An antibody Fv against a peptidoglycan binding-like domain

A tyrosine on a helix, with several light-chain side chains gathered around it, is the landmark of this site on the peptidoglycan binding-like domain-containing protein of Actinomadura craniellae. Nothing here is measured experimentally: structures and binding effects alike are computational predictions.

The target sequence is: MWQYILYADNNMLWSEVDCVFGGGTAAATRQWQRAEGLTADGVVGPNTRGRADNYLAANGTAVTYFGATGTLSFTRSSGAGYYYYNGIRITYNRSGGTLPGC

The starting Fv is: VH: QVQLQETGGGLVQPGASMKLSCKASGFDIEDYNIYWVRQRPGQGLEWVAWIYAYDDTTDYNDKVKGRATITRDTSSNTAYLQMSSLTSEDTAVYYCARLGNNESYWGQGTTVTVSS VL: DIVLTQTPLTLPVSPGQRATISCRASQSLLRKNINFLQWYQQKPGQPPKLLVYWGSNLASGVPARFSGSGSGTDFTLTIHPVEPEDFATYFCQQSEDLSRTFGGGTKLEIK

Modelled complex:
């Protein structure tokens, strides 16, 4: 989920979305954080995730992220901390230390 | 379906402590940020504390920092607000809430009265 | 903290008329074309009810006579026509940060 948000906010190209939180993702995260007026540490902590959550709108199990370049729609799983995008299971990790890129 | 229920209000003496409970149903409390919001008699709404989804990161209004603690118990699907050193300024209806962007869910509130 | 200032404190109107309530923020609530400003209705003995989110979007089940407008620091809730069930207190709330501060409220009263 996090790399999809970076893409939707024009901080990452779609071709760069590989679901791996590496140096490229950390750099894109710092860019996103600066644009949002946050501490640009490259870590997806509560302040970073909380800011991103402010762009979500829910309709039942559908959750839409309103990004700078457009919207992305996710399906929230019942009672679990994961989402679906185009049928692909993804995680919205709250910790930056071991965050999967998706 | 989504419901929140506060309990633990009542009459307390100045300087005492309180512990309020917020029982959630229809959703897992760990998946959403939970807020405590209070309303003093004849006054507006004031956020008191929040606890972040998936971890125990918390924050507090400056008026209650140092004497308030927000927690949750995922096994009972319940959030708590503990406050100490209560004064008459803490007399209010206390709501727990799940505040989204286009959805909001509130309990009915529990009244705390700090008698002088 | 972001301070929200509502005017007026009390607004007397007759049913069928237009009510206009203002909210001013101490800093801009606009980010990426979204205004992080909500409007709530509260009736006595009840919790607040969400009416408008992101400045101008109606929450589910809210009648079309409610509308939100404005951007940045200046926001307006309009009720037209006012119905008997609309006499309540109205609050603006910011969601630009996690603190979620509220305005002081505007009491809509029968004239």

Heavy- and light-chain residues carry the prefixes H: and L:, target residues carry none, and numbering is sequential along each chain. The tyrosine is Y55, and the arginines R49, R51 and R76 lie in the same site. Each step modifies the running best, initially the starting Fv.

Step 1 is H:N101F + L:R31K. H:N101, in CDR-H3, hydrogen-bonds to the backbone of D53, N54 and L56, while L:R31, in CDR-L1, pairs with E36. The predicted hold on the target is much looser. No reliable pose emerges; phenylalanine's inability to replace the amide's hydrogen bonds may contribute.

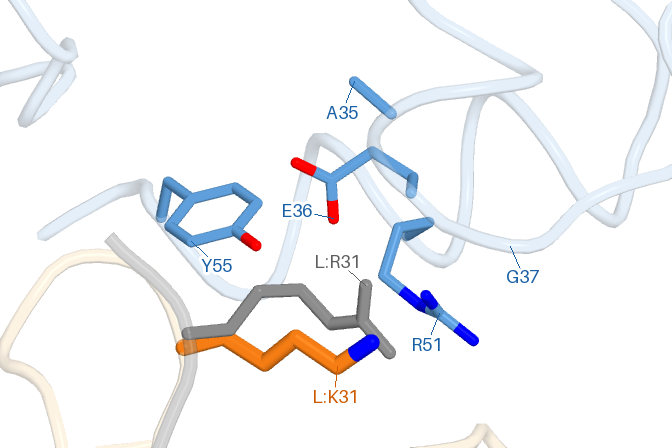
L:R31K near E36 and R51, with the old side chain gray, the new one orange and target residues blue. Here and below, any dashes link polar atoms that lie close in one sampled model; only those that persist from model to model count as bonds in the text.

Step 2 is H:D31E + H:Y52N + L:K32G + L:F36G. Originally H:D31 makes a backbone hydrogen bond to R76, H:Y52 rests on P46 and R49, L:K32 pairs with D9 and E36, and L:F36 covers N54 and Y55. The variant is predicted to bind far worse than the running best. Its placement is uncertain, plausibly because the glycines remove both charge and packing surface.

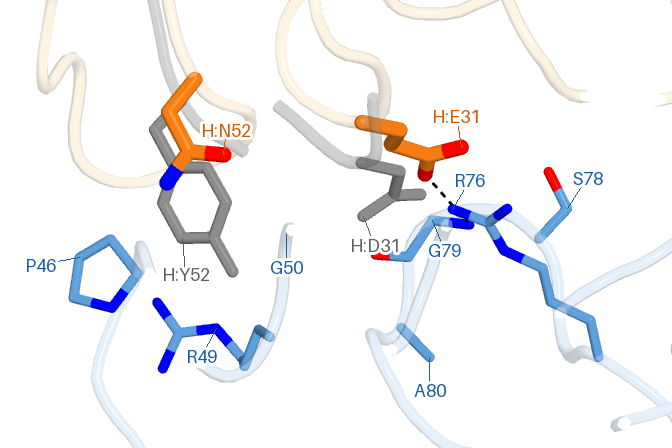
H:D31E and H:Y52N near P46, R49 and R76.

Step 3, H:Y54V + L:F36Y + L:W54L + L:L98N, alters contacts with R49, R76 and R94 (H:Y54), Y55 (L:F36 and L:W54) and G50 (L:L98). It greatly destabilizes the modelled complex. No dependable pose results, and shrinking two large aromatics may leave too little surface against the target.

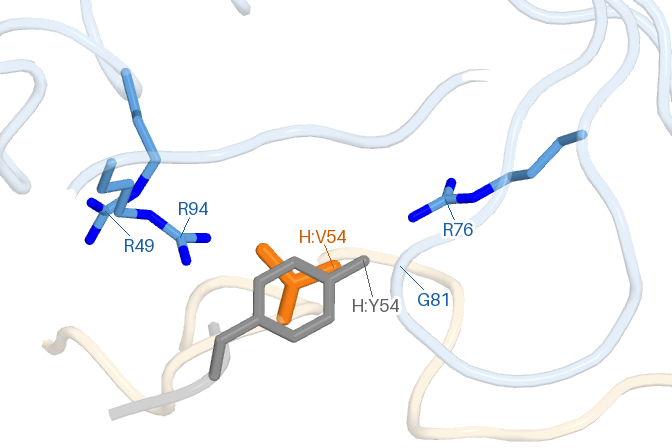
H:Y54V among R49, R76, G81 and R94.

Step 4 is H:N102S + H:E103D + L:E96D. H:N102 lies against A57 and bonds to the A58 backbone, H:E103 grazes A58, and L:E96 forms a salt bridge with R51. The computed hold is much looser, and the pose unresolved. Each side chain becomes shorter, so lost reach is a possible cause.

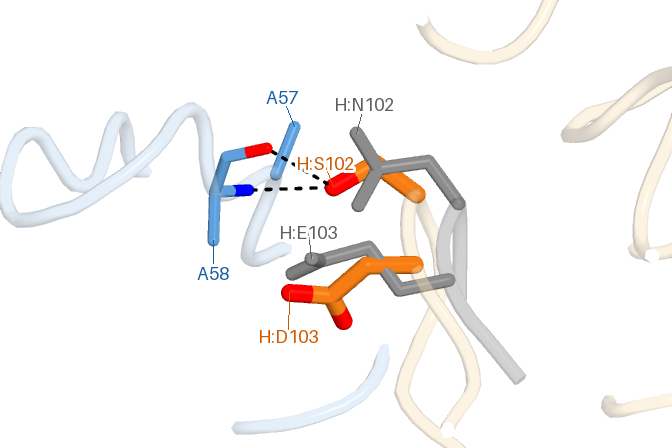
H:N102S and H:E103D beside A57 and A58.

Step 5, H:Y52I + H:T57I + L:F36Y, replaces two CDR-H2 residues resting on P46 and the ring covering N54 and Y55. According to the prediction, it binds far worse than the running best. Without a trustworthy pose, contacts cannot explain why.

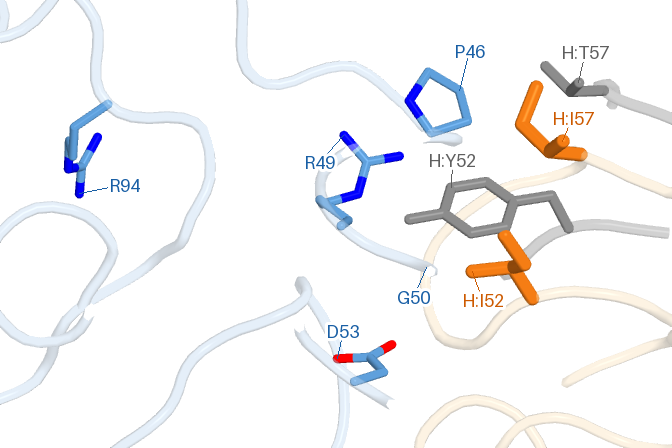
H:Y52I and H:T57I near P46 and R49.

Step 6 is H:E30Y + H:Y52D + H:D55I + L:F36Y. H:E30 has no steady contact, H:D55 brushes P46, and H:Y52 and L:F36 pack as before. The predicted complex is strongly destabilized, with no settled pose. L:F36Y recurs in failing variants, so its hydroxyl may fit poorly, though it is never tested alone.

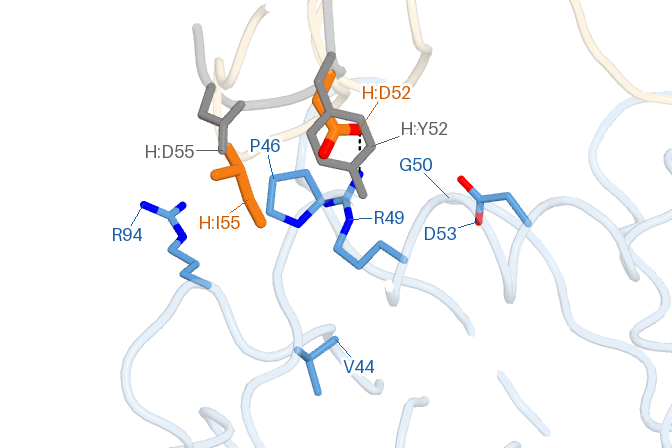
H:Y52D and H:D55I near P46, R49 and R94.

Step 7, H:D55E + H:N102I + L:S95H, changes the acid near P46, the amide bonded to A58, and a CDR-L3 serine whose backbone bonds to N54. The predicted hold is looser. The pose is again uncertain, but isoleucine cannot offer the side-chain hydrogen bond of asparagine.

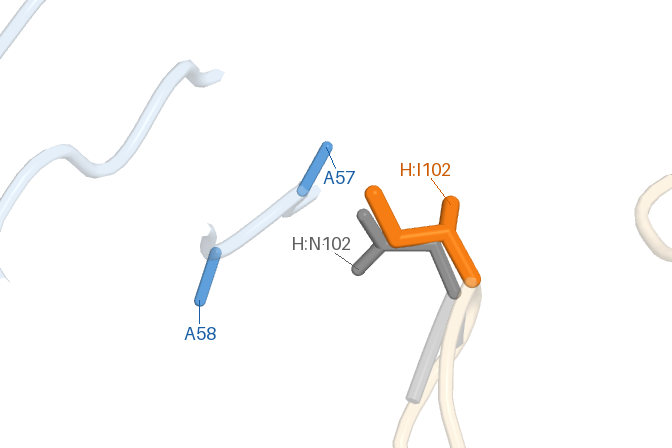
H:N102I beside A57 and A58.

Step 8 is H:D31I + H:Y52L + H:N102R + L:L98N, at residues touching R76, P46 and R49, A57 and A58, and G50, respectively. Predicted binding is far worse than for the running best. No convincing pose forms; removing an acid and adding an arginine may suit this arginine-rich surface poorly.

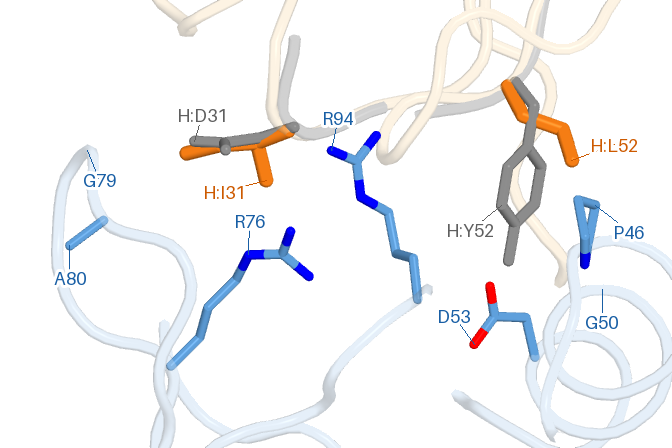
H:D31I and H:Y52L, laid onto the earlier design's pose, near P46, D53 and R76.

Step 9, H:Y52Q + H:N101Y, replaces the ring on P46 and R49 and the amide bonded to the backbone around N54. It sharply destabilizes the computed complex and yields no firm pose. As in step 1, an aromatic at H:101 may be too bulky.

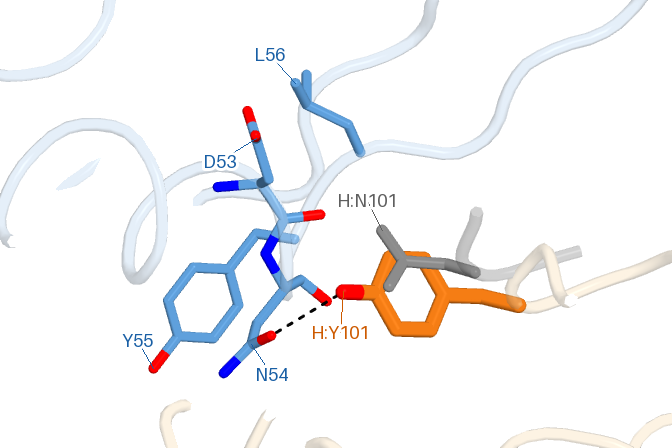
H:N101Y beside D53, N54, Y55 and L56.

Step 10 is H:Y54R + L:K32S + L:F36P. H:Y54 lies among R49, R76 and R94, L:K32 pairs with D9 and E36, and L:F36 covers Y55. The modelled hold is much looser, with no credible pose. Arginine may be repelled by the target's arginines, and serine cannot form salt bridges.

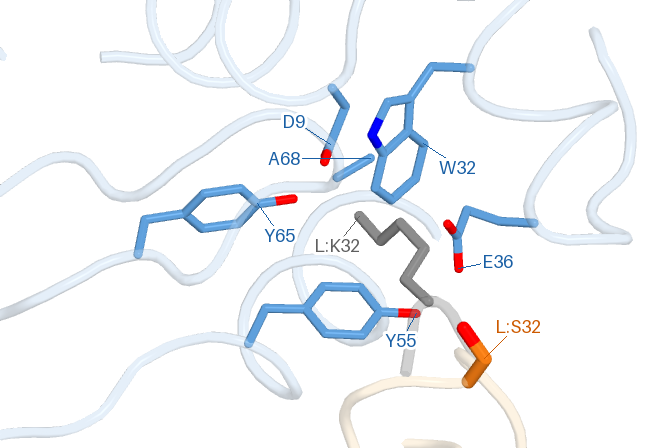
L:K32S near D9, E36, Y55 and Y65.

Step 11 is H:Y32E + H:Y52D + L:S95H. The tyrosines lie against R76 and against P46 and R49, respectively, and the serine's backbone bonds to N54. The variant is predicted to bind better than the running best and replaces it. H:E32 now forms a salt bridge with R76, and H:D52 with R49 while still touching P46. L:H95 adds packing and a hydrogen bond on N54, although H:Y54 loses its bond to R76. Charge complementarity probably helps, but H:Y52D and L:S95H also appear in earlier losing variants, so the accompanying changes matter.

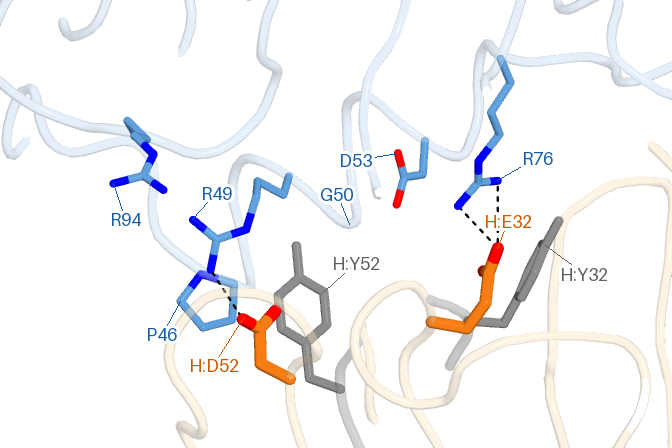
H:Y52D and H:Y32E with P46, R49 and R76.

Step 12 is H:N101G + H:E103V + L:F36R. Here H:N101 bonds to the L56 backbone, H:E103 skims A58, and L:F36 lies on R51, N54 and Y55. The modelled complex is heavily destabilized and has no clear pose. Glycine removes the amide, and the new arginine may repel R51.

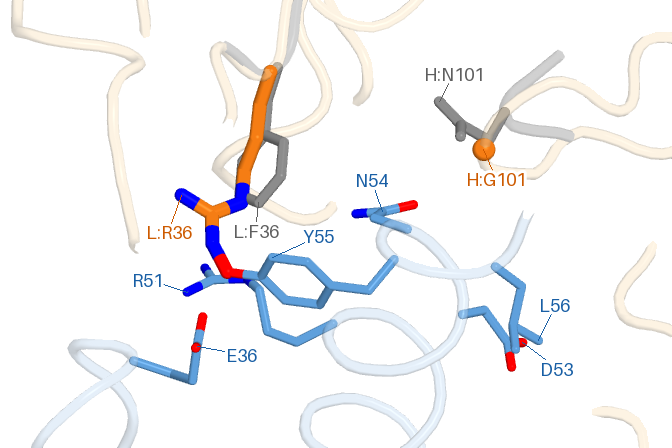
L:F36R and H:N101G near R51, N54, Y55 and L56.

Step 13, H:E32Y + H:D52Y + L:I34K + L:E96D, replaces the acids paired with R76, R49 and R51, and an isoleucine on Y55. The predicted hold is looser. Those salt bridges disappear, although H:Y52 hydrogen-bonds to R49, D53 and the G50 backbone, and L:K34 touches F66. The new hydrogen bonds apparently do not compensate for the lost charge pairs.

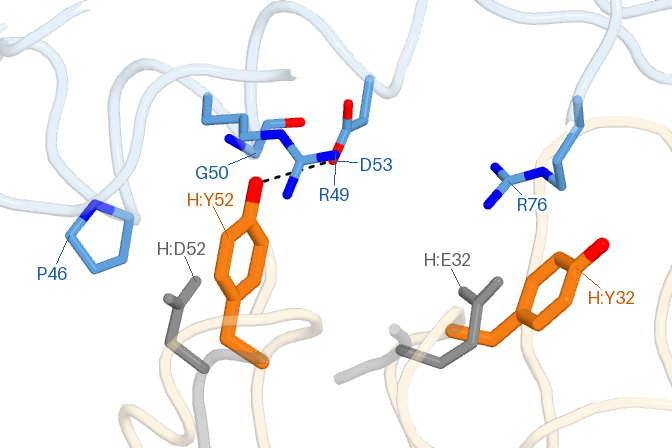
H:D52Y and H:E32Y with R49, D53 and R76.

Step 14 is H:F27Y + L:K32R + L:I34K + L:E96D. H:F27 has no steady contact, L:K32 pairs with D9 and E36 and bonds to Y65, L:I34 touches Y55, and L:E96 pairs with R51. According to the prediction, this variant binds better, and it becomes the running best. L:R32 and L:D96 preserve the charge pairs, L:K34 stays on Y55, and H:Y27 just reaches G79. H:R98 gains a bond to the G79 backbone, while the Y65 bond and the H:E32 bridge to R76 are lost. The contacts do not clearly explain the gain. Because L:I34K and L:E96D are shared with step 13, that loss more likely reflects the restored tyrosines.

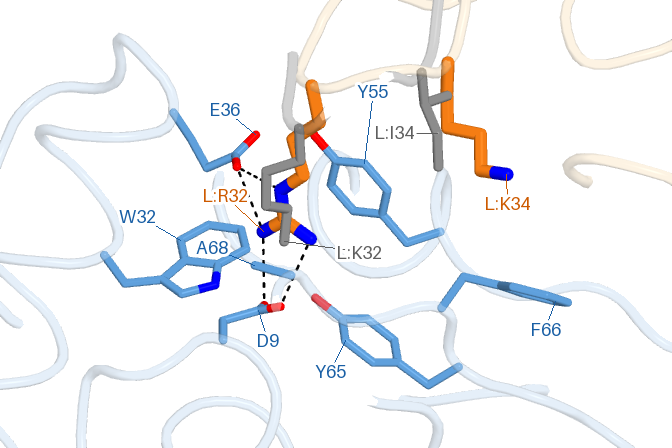
L:K32R and L:I34K near D9, E36, Y55 and F66.

Step 15 is H:Y54N + H:N102I + L:H95E. H:Y54 rests on R49, H:N102 bonds to the A58 backbone, and L:H95 packs against and bonds to N54. The predicted complex is greatly destabilized. H:N54 still touches R49, and H:I102 spreads over L56, A57, A58 and R76 but loses the backbone bond. L:E95 keeps only its backbone bond to N54, and H:D31 loses a salt bridge with R89. Added nonpolar contact seems a poor substitute for these polar interactions.

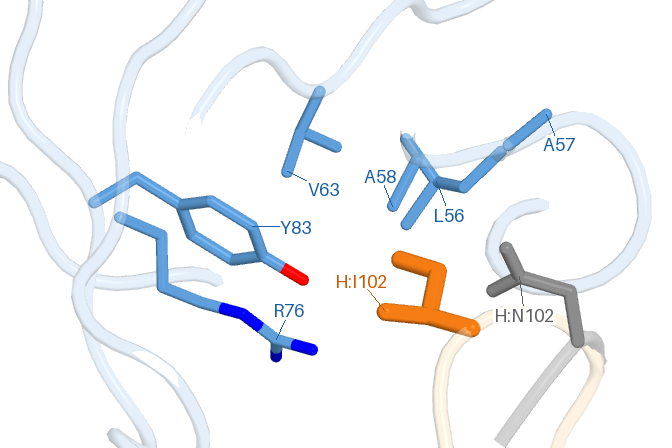
H:N102I near L56, A57, A58 and R76, with the old binder laid onto the new pose.

Step 16 is L:A59L + L:D96N. L:A59, in CDR-L2, has no steady contact, and L:D96 pairs with R51. The computed hold is tighter, and both changes are carried forward. L:N96 hydrogen-bonds to R51 in place of the salt bridge, L:R31 shifts its packing from R51 to E36, and L:L59 stays clear of the target. A neutral amide appears sufficient beside R51, though neither change can be credited alone.

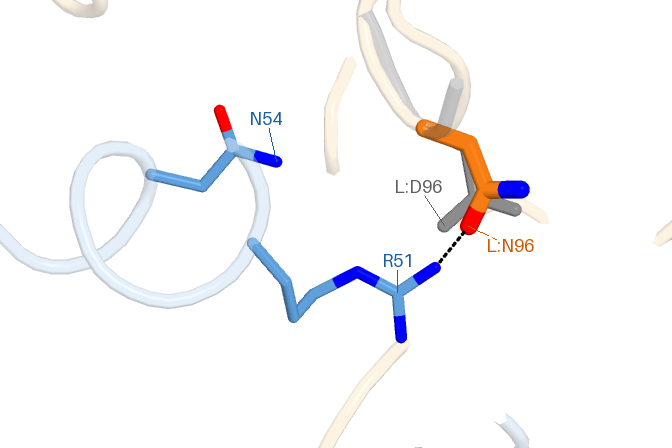
L:D96N beside R51 and N54.

Step 17, H:D52Y + L:R32F, replaces the acid paired with R49 and the base paired with D9 and E36. Predicted binding is far worse than for the running best. No reliable pose remains, plausibly because neutral rings cannot sustain either charge pairing.

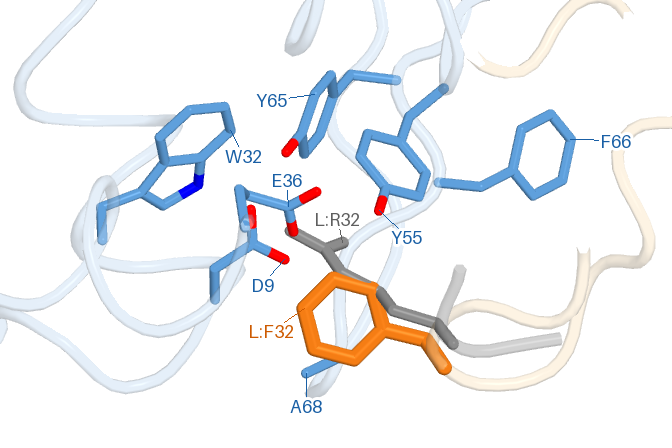
L:R32F near D9, E36 and Y55.

The best design is that of step 16, predicted to bind far better than the start and with a confidently modelled interface. It carries H:F27Y + H:Y32E + H:Y52D + L:K32R + L:I34K + L:A59L + L:S95H + L:E96N.

Its sequence is: VH: QVQLQETGGGLVQPGASMKLSCKASGYDIEDENIYWVRQRPGQGLEWVAWIDAYDDTTDYNDKVKGRATITRDTSSNTAYLQMSSLTSEDTAVYYCARLGNNESYWGQGTTVTVSS VL: DIVLTQTPLTLPVSPGQRATISCRASQSLLRRNKNFLQWYQQKPGQPPKLLVYWGSNLLSGVPARFSGSGSGTDFTLTIHPVEPEDFATYFCQQHNDLSRTFGGGTKLEIK

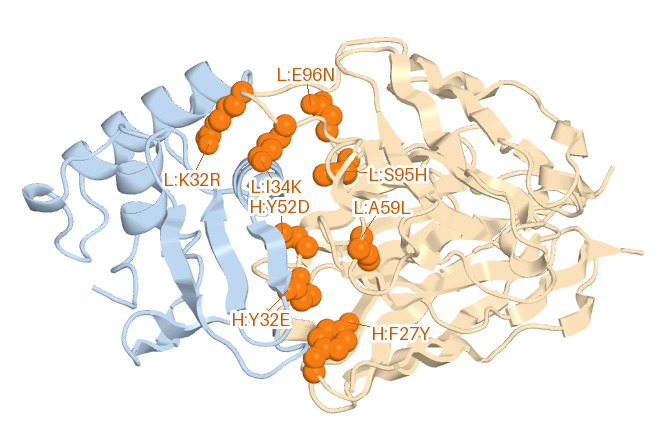
The whole final complex, with the target pale blue, the binder pale orange and side chains that differ from the start as orange spheres.

The predictions favor a binder that matches charge locally, although every inference rests on combined changes. The heavy chain presents acids to the target's arginines: H:D52 to R49 and, in the final model, H:D55 to R94 and H:E103 to R76. The acidic patch of D9 and E36 calls for a long basic side chain at L:32. Around N54 and Y55, the favored arrangement has aromatics at L:F36 and L:W54, with histidine at L:95, while R51 accepts an amide at L:96. The exposed backbone from N54 to A58 suits the asparagines H:N101 and H:N102.

The same predictions argue against replacing those asparagines, removing the positive charge at L:32, or altering L:F36 or H:Y54, since every variant that does so fares worse.